Nanobody mutations against an actinomycete pyridoxamine 5'-phosphate oxidase N-terminal domain-containing protein

This site posed a problem of mixed chemistry: a binder had to cover nonpolar helix side chains and a tryptophan while accommodating the lysine and arginines around them. The target was a pyridoxamine 5'-phosphate oxidase N-terminal domain-containing protein from Actinomycetes, and the binder was a 114-residue nanobody. All structures and binding outcomes here came from computation, not experiment.

Target sequence: MTESARDALLALADEQYVLLTTARRSGDGVPTPVWVARDGDGLVVTTGAEAGKVKRIRHTPRVTLQACDRVGRPRDGAPMIVAHATVHDDEASRAALDAALSEKYGVQYAAIRAMGRLRGRRSPGSVVLRLVAEPEAPGR

Starting nanobody: DVQLQESGGGLVQAGGSLRLSCAASGSISAMLIKGWWRQAPGKEREFVARIDIFDVIGLADSVKGRFTISIDSAENTLALQMNRLKPEDTAVYYCFALDKKIYWGQGTQVTVSS

A model of the two together, with the target as the first chain:
């Protein structure tokens, strides 16, 4: 049942950092630590629209997630969670992400947003990654 | 505390290129925001470029299209590639990072001759 897989995914919303591993076309995994927040029955992540992880997700949306420290070292005994990632750039997705990150990360997120308003025009945009549990998750 | 050290400054003719590098004692990728500011003689320090923890890049309008900011995670360095340099780009360039507080490097001089 996907309820157990969903619960395992959503438990990651309590982690400060999560190691998101996305696959190259070769099959090689590329681990990157990210901030995550809960939105409904899934997780949301923001990243630069031109980031490598976005390109990898577009061709291989099956990803793995694992609790980690700020430099991406997995926590001892942390389970590896399989998820399906989709890429979004609509206003509703951006608003949901903004609300979720503001609630979870507070002043740290506010500082990033404030710096994003400083000097110059907007950079290439960010996108929202939506992560949902796989229906028939493989064993860990 | 994080220590930041710039390198790559120097004298270059207008139209030339320089690549600045910033070495960090802590993980540069883990900083909430990292980037470059500059200060010309007699002027206030001004923003040049930033990357945040989400890999979203911001550039000052005066350098857009000419400067590129990047991180080398393996070497734990922040870089600023500066192309088509103008005399107006002459300044001391400072690496900065924001985490619990703002950390600054000592600065590296860039001089662009006309």
């Amino acid at each position: 049942m996907t309820e157990s897989a969903r619960d395992a995914l959503l438990a990651l919303a309590d982690e400060q950092y999560v190691l998101l591993t996305t696959a190259r076309r070769s099959g090689d995994g590329v681990p990157t630590p990210v901030w995550v927040a809960r939105d409904g029955d899934g997780l949301v992540v923001t990243t630069g629209a031109e980031a490598g992880k976005v390109k990898r997700i577009r061709h291989t949306p099956r990803v793995t997630l694992q609790a980690c420290d700020r430099v991406g070292r997995p926590r001892d005994g942390a389970p590896m969670i399989v998820a399906h990632a989709t890429v979004h750039d609509d206003e509703a997705s951006r608003a949901a992400l903004d609300a979720a990150l503001s609630e979870k990360y507070g002043v740290q997120y506010a500082a990033i947003r404030a710096m994003g308003r400083l000097r110059g025009r907007r950079s290439p945009g960010s996108v929202v990654l939506r992560l949902v549990a796989e229906p028939e998750a493989p064993g860990r | 505390d994080v220590q930041l050290q710039e390198s790559g400054g120097g004298l270059v003719q207008a139209g030339g290129s320089l690549r600045l590098s910033c070495a960090a004692s802590g993980s540069i990728s883990a900083m909430l925001i990292k980037g470059w500011w500059r200060q010309a003689p007699g002027k206030e320090r001004e923003f040049v470029a930033r990357i945040d923890i989400f890999d979203v890049i911001g550039l000052a309008d005066s350098v857009k299209g000419r400067f590129t900011i990047s991180i080398d995670s393996a070497e734990n360095t922040l870089a600023l590639q500066m192309n088509r340099l103008k005399p107006e780009d002459t300044a001391v360039y400072y690496c900065f990072a924001l985490d619990k507080k703002i950390y600054w490097g000592q600065g590296t001089q860039v001089t662009v001759s006309s």

Numbering runs sequentially along each chain and follows no antibody scheme. Mutations always refer to the nanobody. Each design was built on, and compared with, the best one so far, called the reference, which was initially the starting sequence.

Design 1. L59F/F96L changed CDR2 Leu59, which grazed target Gly120, Arg121 and Ser123, and CDR3 Phe96, which rested on target Met115. Predicted binding was stronger, and this became the reference. Neither new residue held a steady contact, but framework Trp37 now reached target Met115, perhaps helped by the smaller side chain at 96.

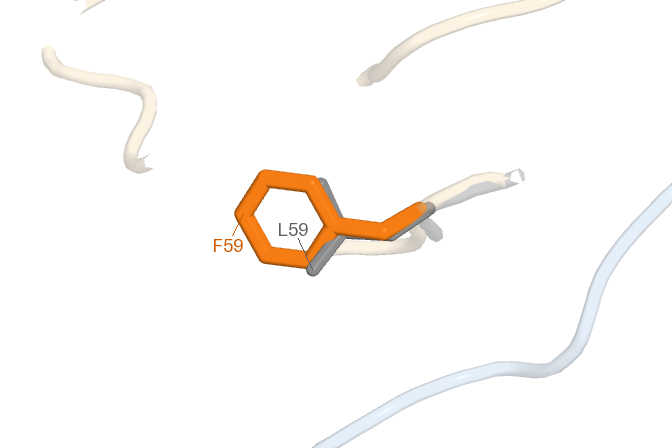
L59F in the close-up colours (old side chain gray, new orange, target blue), with no target residue near enough to be drawn. In every panel, a dashed line is a polar contact in that particular model; the text follows the consensus of the predictions, so the two can differ.

Design 2. S27G/I57V altered two peripheral residues, CDR1 Ser27 near target Val71 and CDR2 Ile57 near target Pro124. Predicted binding was far weaker. Gly27 made no stable contact, and Val57 only brushed target Ser123 and Pro124. Such small contact changes did not explain the loss.

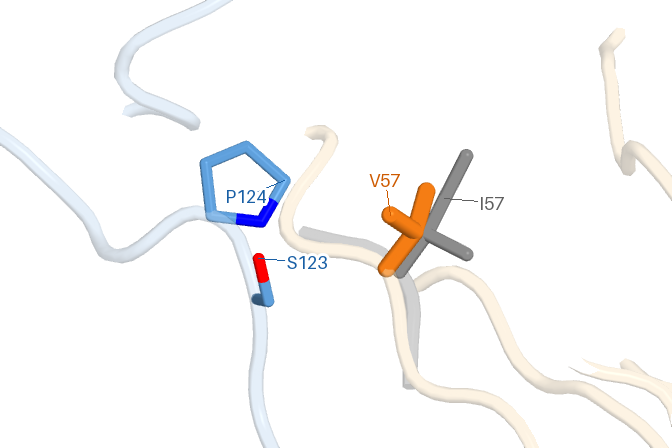
I57V beside target Ser123 and Pro124.

Design 3. I57S alone replaced the isoleucine that skimmed target Pro124. It gave weaker predicted binding. Ser57 kept the same faint contact, so the isoleucine may have mattered for the shape of CDR2.

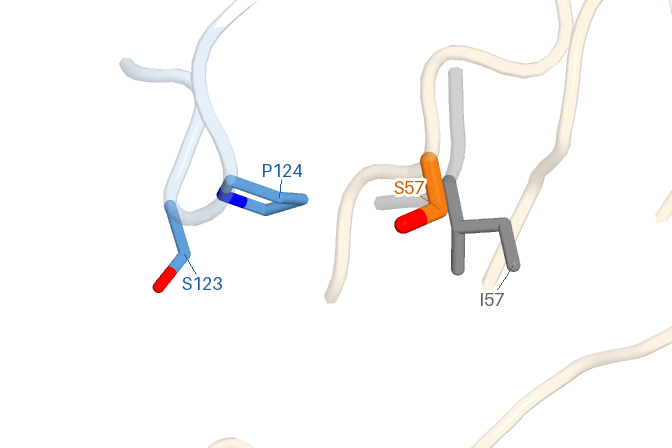
I57S with target Ser123 and Pro124.

Design 4. A30E/R50L changed CDR1 Ala30, which lay against target Arg70 and hydrogen-bonded to it through its backbone, and CDR2 Arg50, which bonded to the backbone of target Gly116. Predicted binding was essentially unchanged, and the reference stayed. Glu30 formed a salt bridge with target Arg70 while binder Asp99 lost its own. Leu50 met target Met115 and Arg119, and binder Asp52 paired with that arginine. Gains and losses may have cancelled.

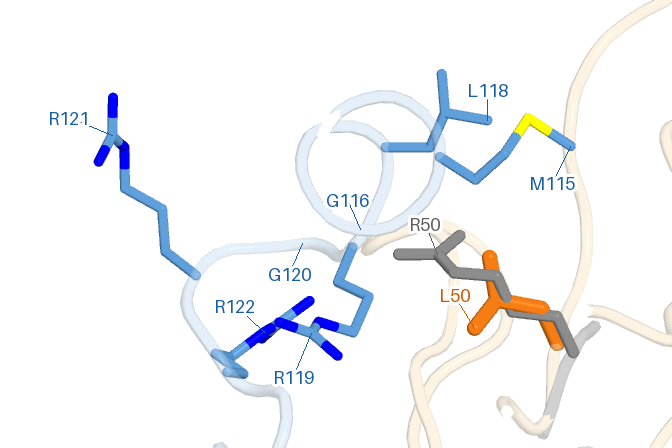
R50L among target Met115, Gly116, Leu118 and Arg119.

Design 5. R50S/L98F removed the same arginine from target Gly116 and enlarged CDR3 Leu98, which lightly touched target Ala111 and Met115. Predicted binding held about level, and neither mutation was kept. Ser50 had no lasting contact, Phe98 leaned on target Ala111, and the binder's Phe59 backbone bonded to target Gly120 and Ser123. The arginine's hydrogen bond appeared replaceable.

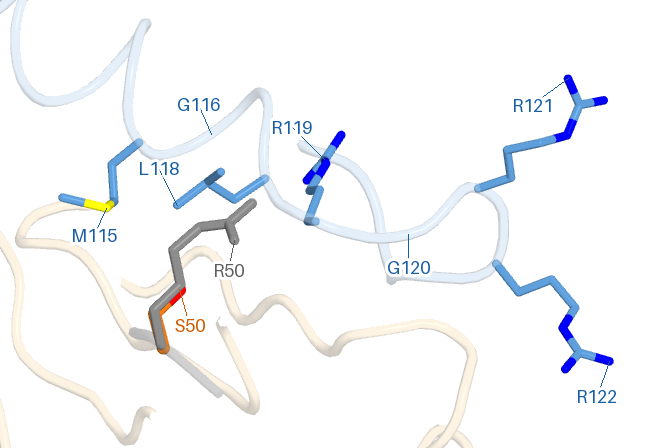
R50S near target Met115, Gly116 and Arg119.

Design 6. I33V/D55E shortened CDR1 Ile33, which sat on target Ile112 and Met115, and lengthened CDR2 Asp55, the salt-bridge partner of target Lys53. The pair made predicted binding stronger and entered the reference. Val33 kept both contacts, while Glu55 kept the bridge and also reached target Ala51. Binder Trp37 gained target Leu118, and binder Leu98 settled on target Ala111. A closer fit along the helix may have helped, though neither mutation was tested alone.

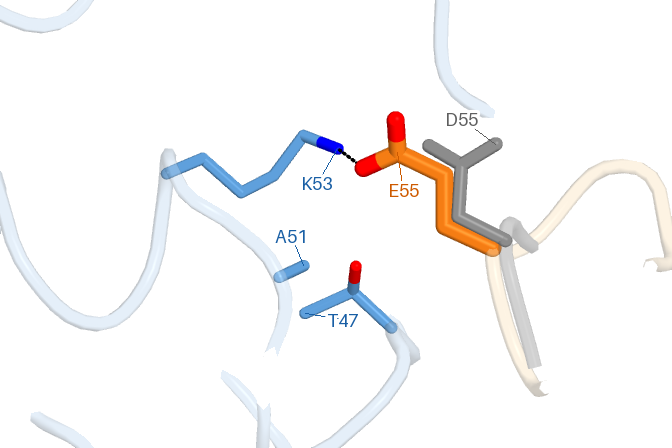
D55E with target Thr47, Ala51 and Lys53.

Design 7. L32M/F59W changed CDR1 Leu32, nestled among target Trp35, Gln108 and Ile112, and Phe59, by now bonded backbone to backbone with target Gly120. Predicted binding came out weaker. Met32 kept the same neighbours, whereas Trp59 lay against target Pro124 without the Gly120 bond. That loss, or methionine's greater flexibility, could have been responsible.

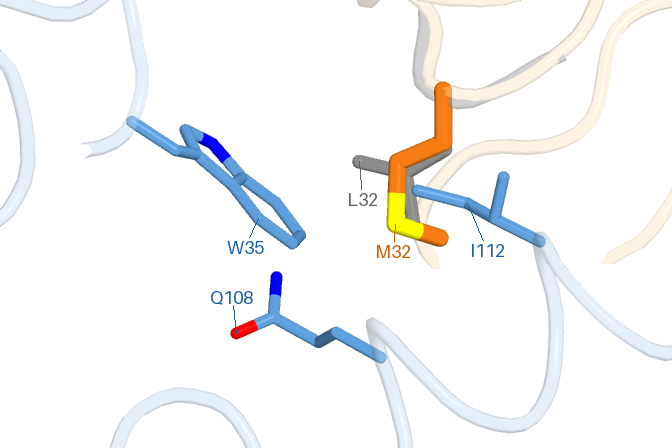
L32M among target Trp35, Gln108 and Ile112.

Design 8. L98K put a charge in place of the leucine on target Ala111. The result was much weaker predicted binding. Lys98 only grazed target Ala111 and Met115, and this nonpolar helix surface probably offered little to compensate a charged group.

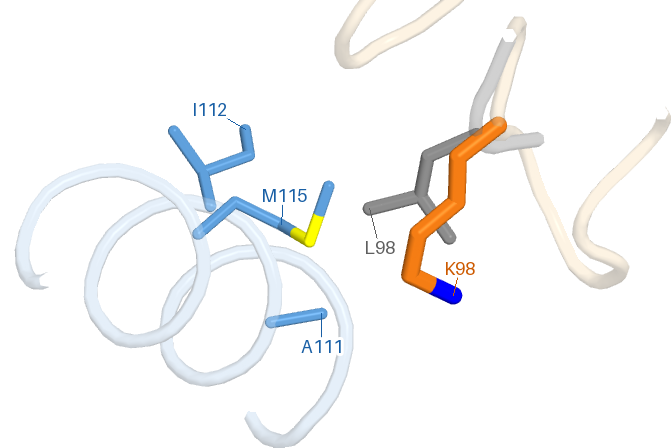
L98K facing target Ala111, Ile112 and Met115.

Design 9. R50L, this time alone, replaced an arginine now hydrogen-bonded to the backbones of target Met115 and Gly116. Predicted binding grew stronger, making this the reference. Leu50 lay against target Met115 and Arg119. That arginine left framework Phe47, touched binder Val56 and formed a salt bridge with binder Asp52. Removing a nearby positive charge plausibly favored this arrangement. In design 4, A30E or the earlier background may have masked the benefit.

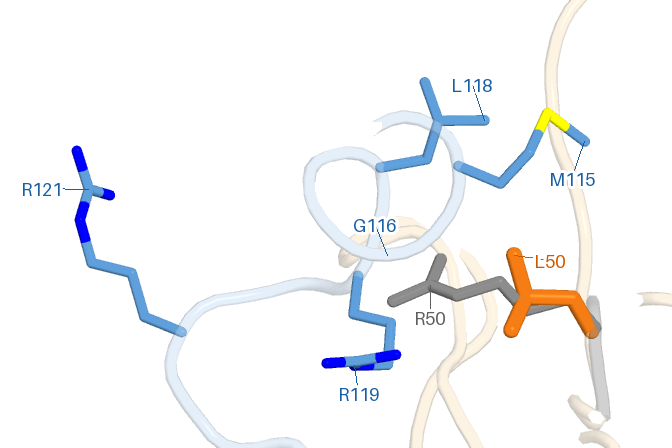
R50L with target Met115, Gly116, Leu118 and Arg119.

Design 10. L32T/E55D shortened both the leucine among target Trp35, Gln108 and Ile112 and the glutamate at target Ala51 and Lys53. Predicted binding became far weaker. Thr32 retained only target Ile112, and Asp55 kept its bridge but lost target Ala51. Reduced nonpolar contact at either position, or both, was the likely cost.

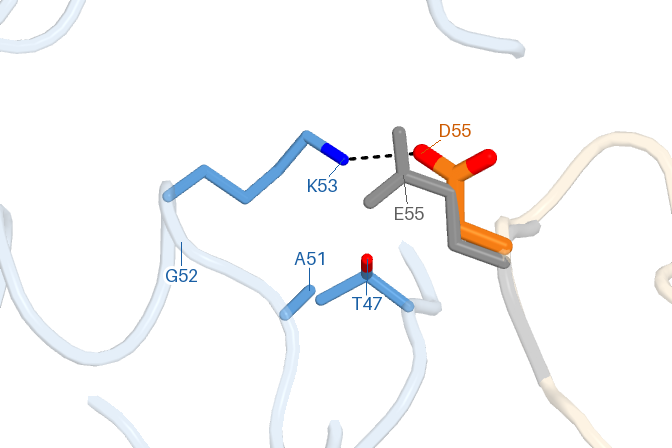
E55D beside target Ala51, Gly52 and Lys53.

Design 11. D52F exchanged the CDR2 aspartate that touched target Ile112 and paired with target Arg119 for an aromatic ring. Predicted binding was much weaker. The modelled placement was too uncertain to read contacts from, although phenylalanine could not have supplied the salt bridge.

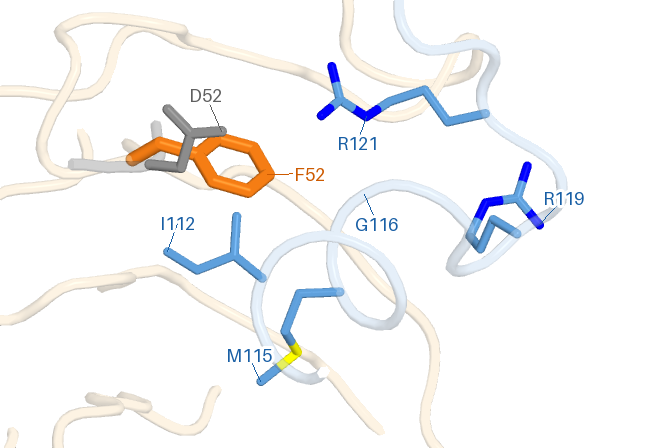
D52F near target Ile112, Met115 and Arg119.

Design 12. A30T/L98Q changed Ala30, whose backbone bonded to target Arg70, and Leu98, on target Ala111. Weaker predicted binding followed. Thr30 touched target Arg70 without the hydrogen bond, and binder Asp99 lost its bridge to that residue. Gln98 made only glancing contact with the helix, as lysine had, consistent with a preference for nonpolar side chains there.

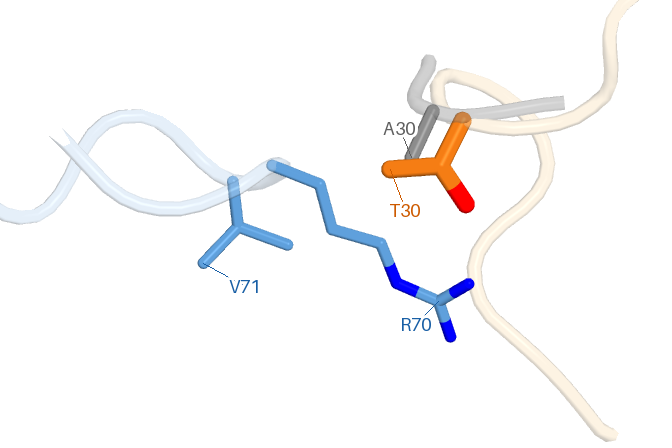
A30T next to target Arg70 and Val71.

Design 13. F54L/V56S reduced two CDR2 side chains. Phe54 occupied a pocket of target Trp35, Thr46, Leu101, Tyr109 and Ile112, its backbone bonded to target Thr47 and Gly48, while Val56 touched target Gly48, Arg119 and Ser126. Predicted binding was weaker for the pair. Leu54 lost target Leu101 and the Gly48 bond, and Ser56 traded its packing for a hydrogen bond to target Arg119. Both probably filled their spaces less well.

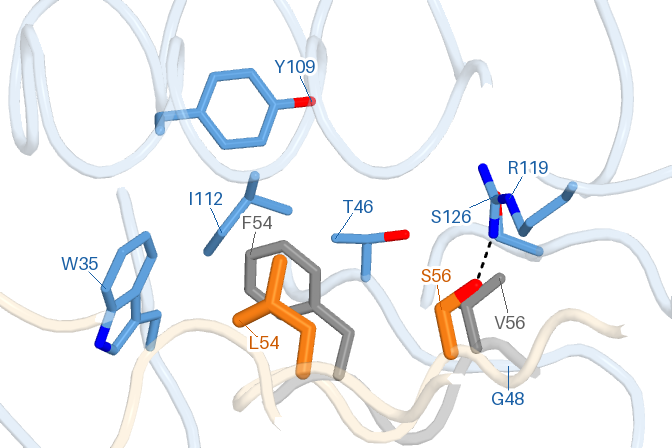
F54L/V56S with target Trp35, Thr46, Gly48, Tyr109, Ile112 and Arg119.

Design 14. F54Y added a hydroxyl to the ring in that same pocket. This left predicted binding far weaker. Tyr54 lost target Leu101, Tyr109 and the Gly48 bond, and binder Asp52 parted from target Arg119. The pocket apparently could not accommodate the extra polar group.

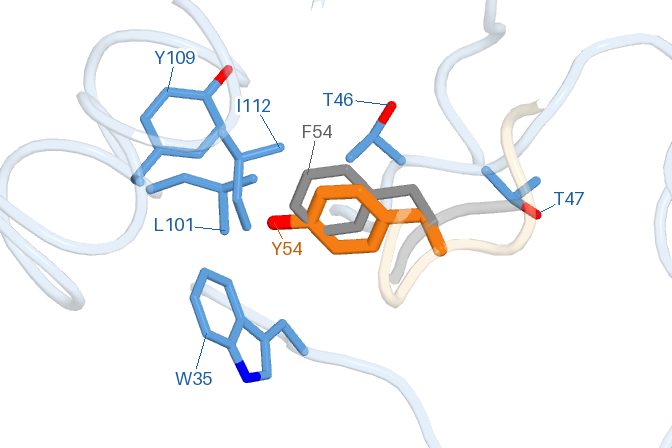
F54Y among target Trp35, Thr46, Leu101, Tyr109 and Ile112.

Design 15. V33A/D52F trimmed the valine on target Ile112 and Met115 and again replaced the acid paired with target Arg119. Predicted binding was weaker by a wide margin. Ala33 kept only target Met115. Phe52 lay against target Ile112, Met115 and Gly116, but binder Phe54 lost target Tyr109. The new packing seemingly could not make up for the missing bridge.

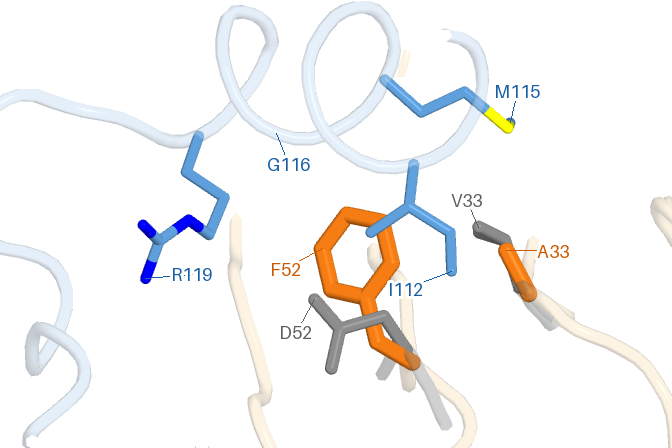
V33A/D52F with target Ile112, Met115, Gly116 and Arg119.

Design 16. S27G/D52S changed Ser27, close to target Val71, and Asp52, at target Ile112 and Arg119. Together they gave weaker predicted binding. Gly27 had no steady partner, and Ser52 merely brushed target Ile112. Losing the salt bridge without adding bulk again suggested that the charge mattered, though S27G may have contributed.

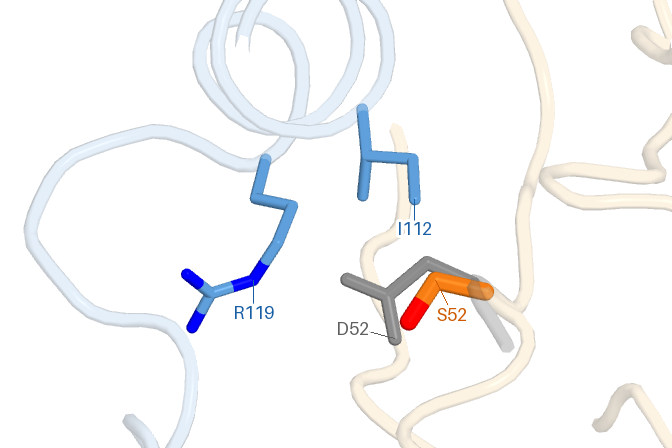
D52S beside target Ile112 and Arg119.

Design 17. S27I placed a larger, nonpolar side chain where serine had skimmed target Val71. Predicted binding stayed about the same, as did the reference. Ile27 made real contact with that valine, but this edge of the site seemed to offer little.

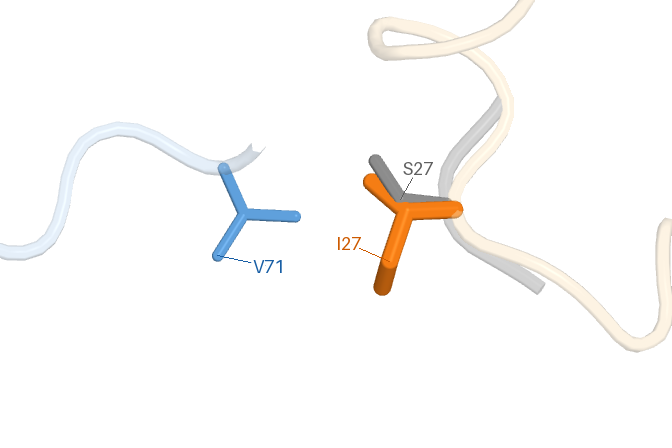
S27I next to target Val71.

Design 9 was the best overall, carrying I33V/R50L/D55E/L59F/F96L. Its predicted binding was far stronger than that of the starting nanobody, and its interface was modelled with confidence.

Final nanobody: DVQLQESGGGLVQAGGSLRLSCAASGSISAMLVKGWWRQAPGKEREFVALIDIFEVIGFADSVKGRFTISIDSAENTLALQMNRLKPEDTAVYYCLALDKKIYWGQGTQVTVSS

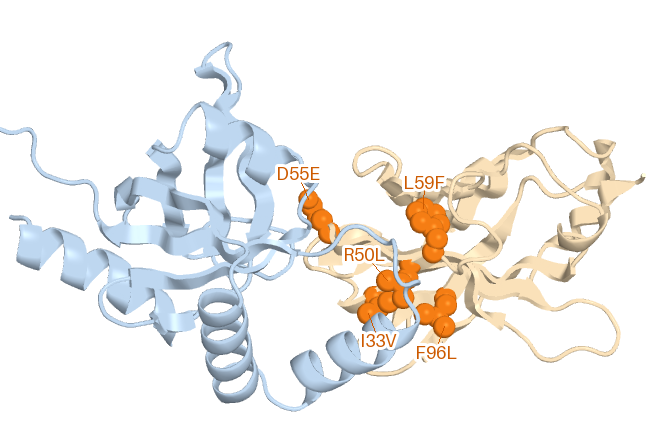
The final complex, with the target pale blue, the nanobody pale orange and side chains that differ from the start as orange spheres.

The predictions favored an interface centred on CDR2, with binder Phe54 in the pocket lined by target Trp35, Leu101 and Tyr109. Around it they favored nonpolar binder residues: Leu32, Val33, Trp37, Leu50, Leu96 and Leu98 along the target helix from Gln108 to Leu118, and Val56 against target Arg119. Acids met the surrounding positive charges, with binder Asp52 at target Arg119, Glu55 at target Lys53 and Asp99 at target Arg70. The backbones of binder Ala30 and Phe59 bonded to target Arg70 and Gly120, respectively.

On the binder, the predictions disfavored tyrosine at 54, phenylalanine at 52, lysine at 98 and serine at 57, and preferred leucine to arginine at 50. Less certainly, because the mutations came in pairs, they also argued against glycine at 27, tryptophan at 59 and smaller side chains at 32, 54 and 56.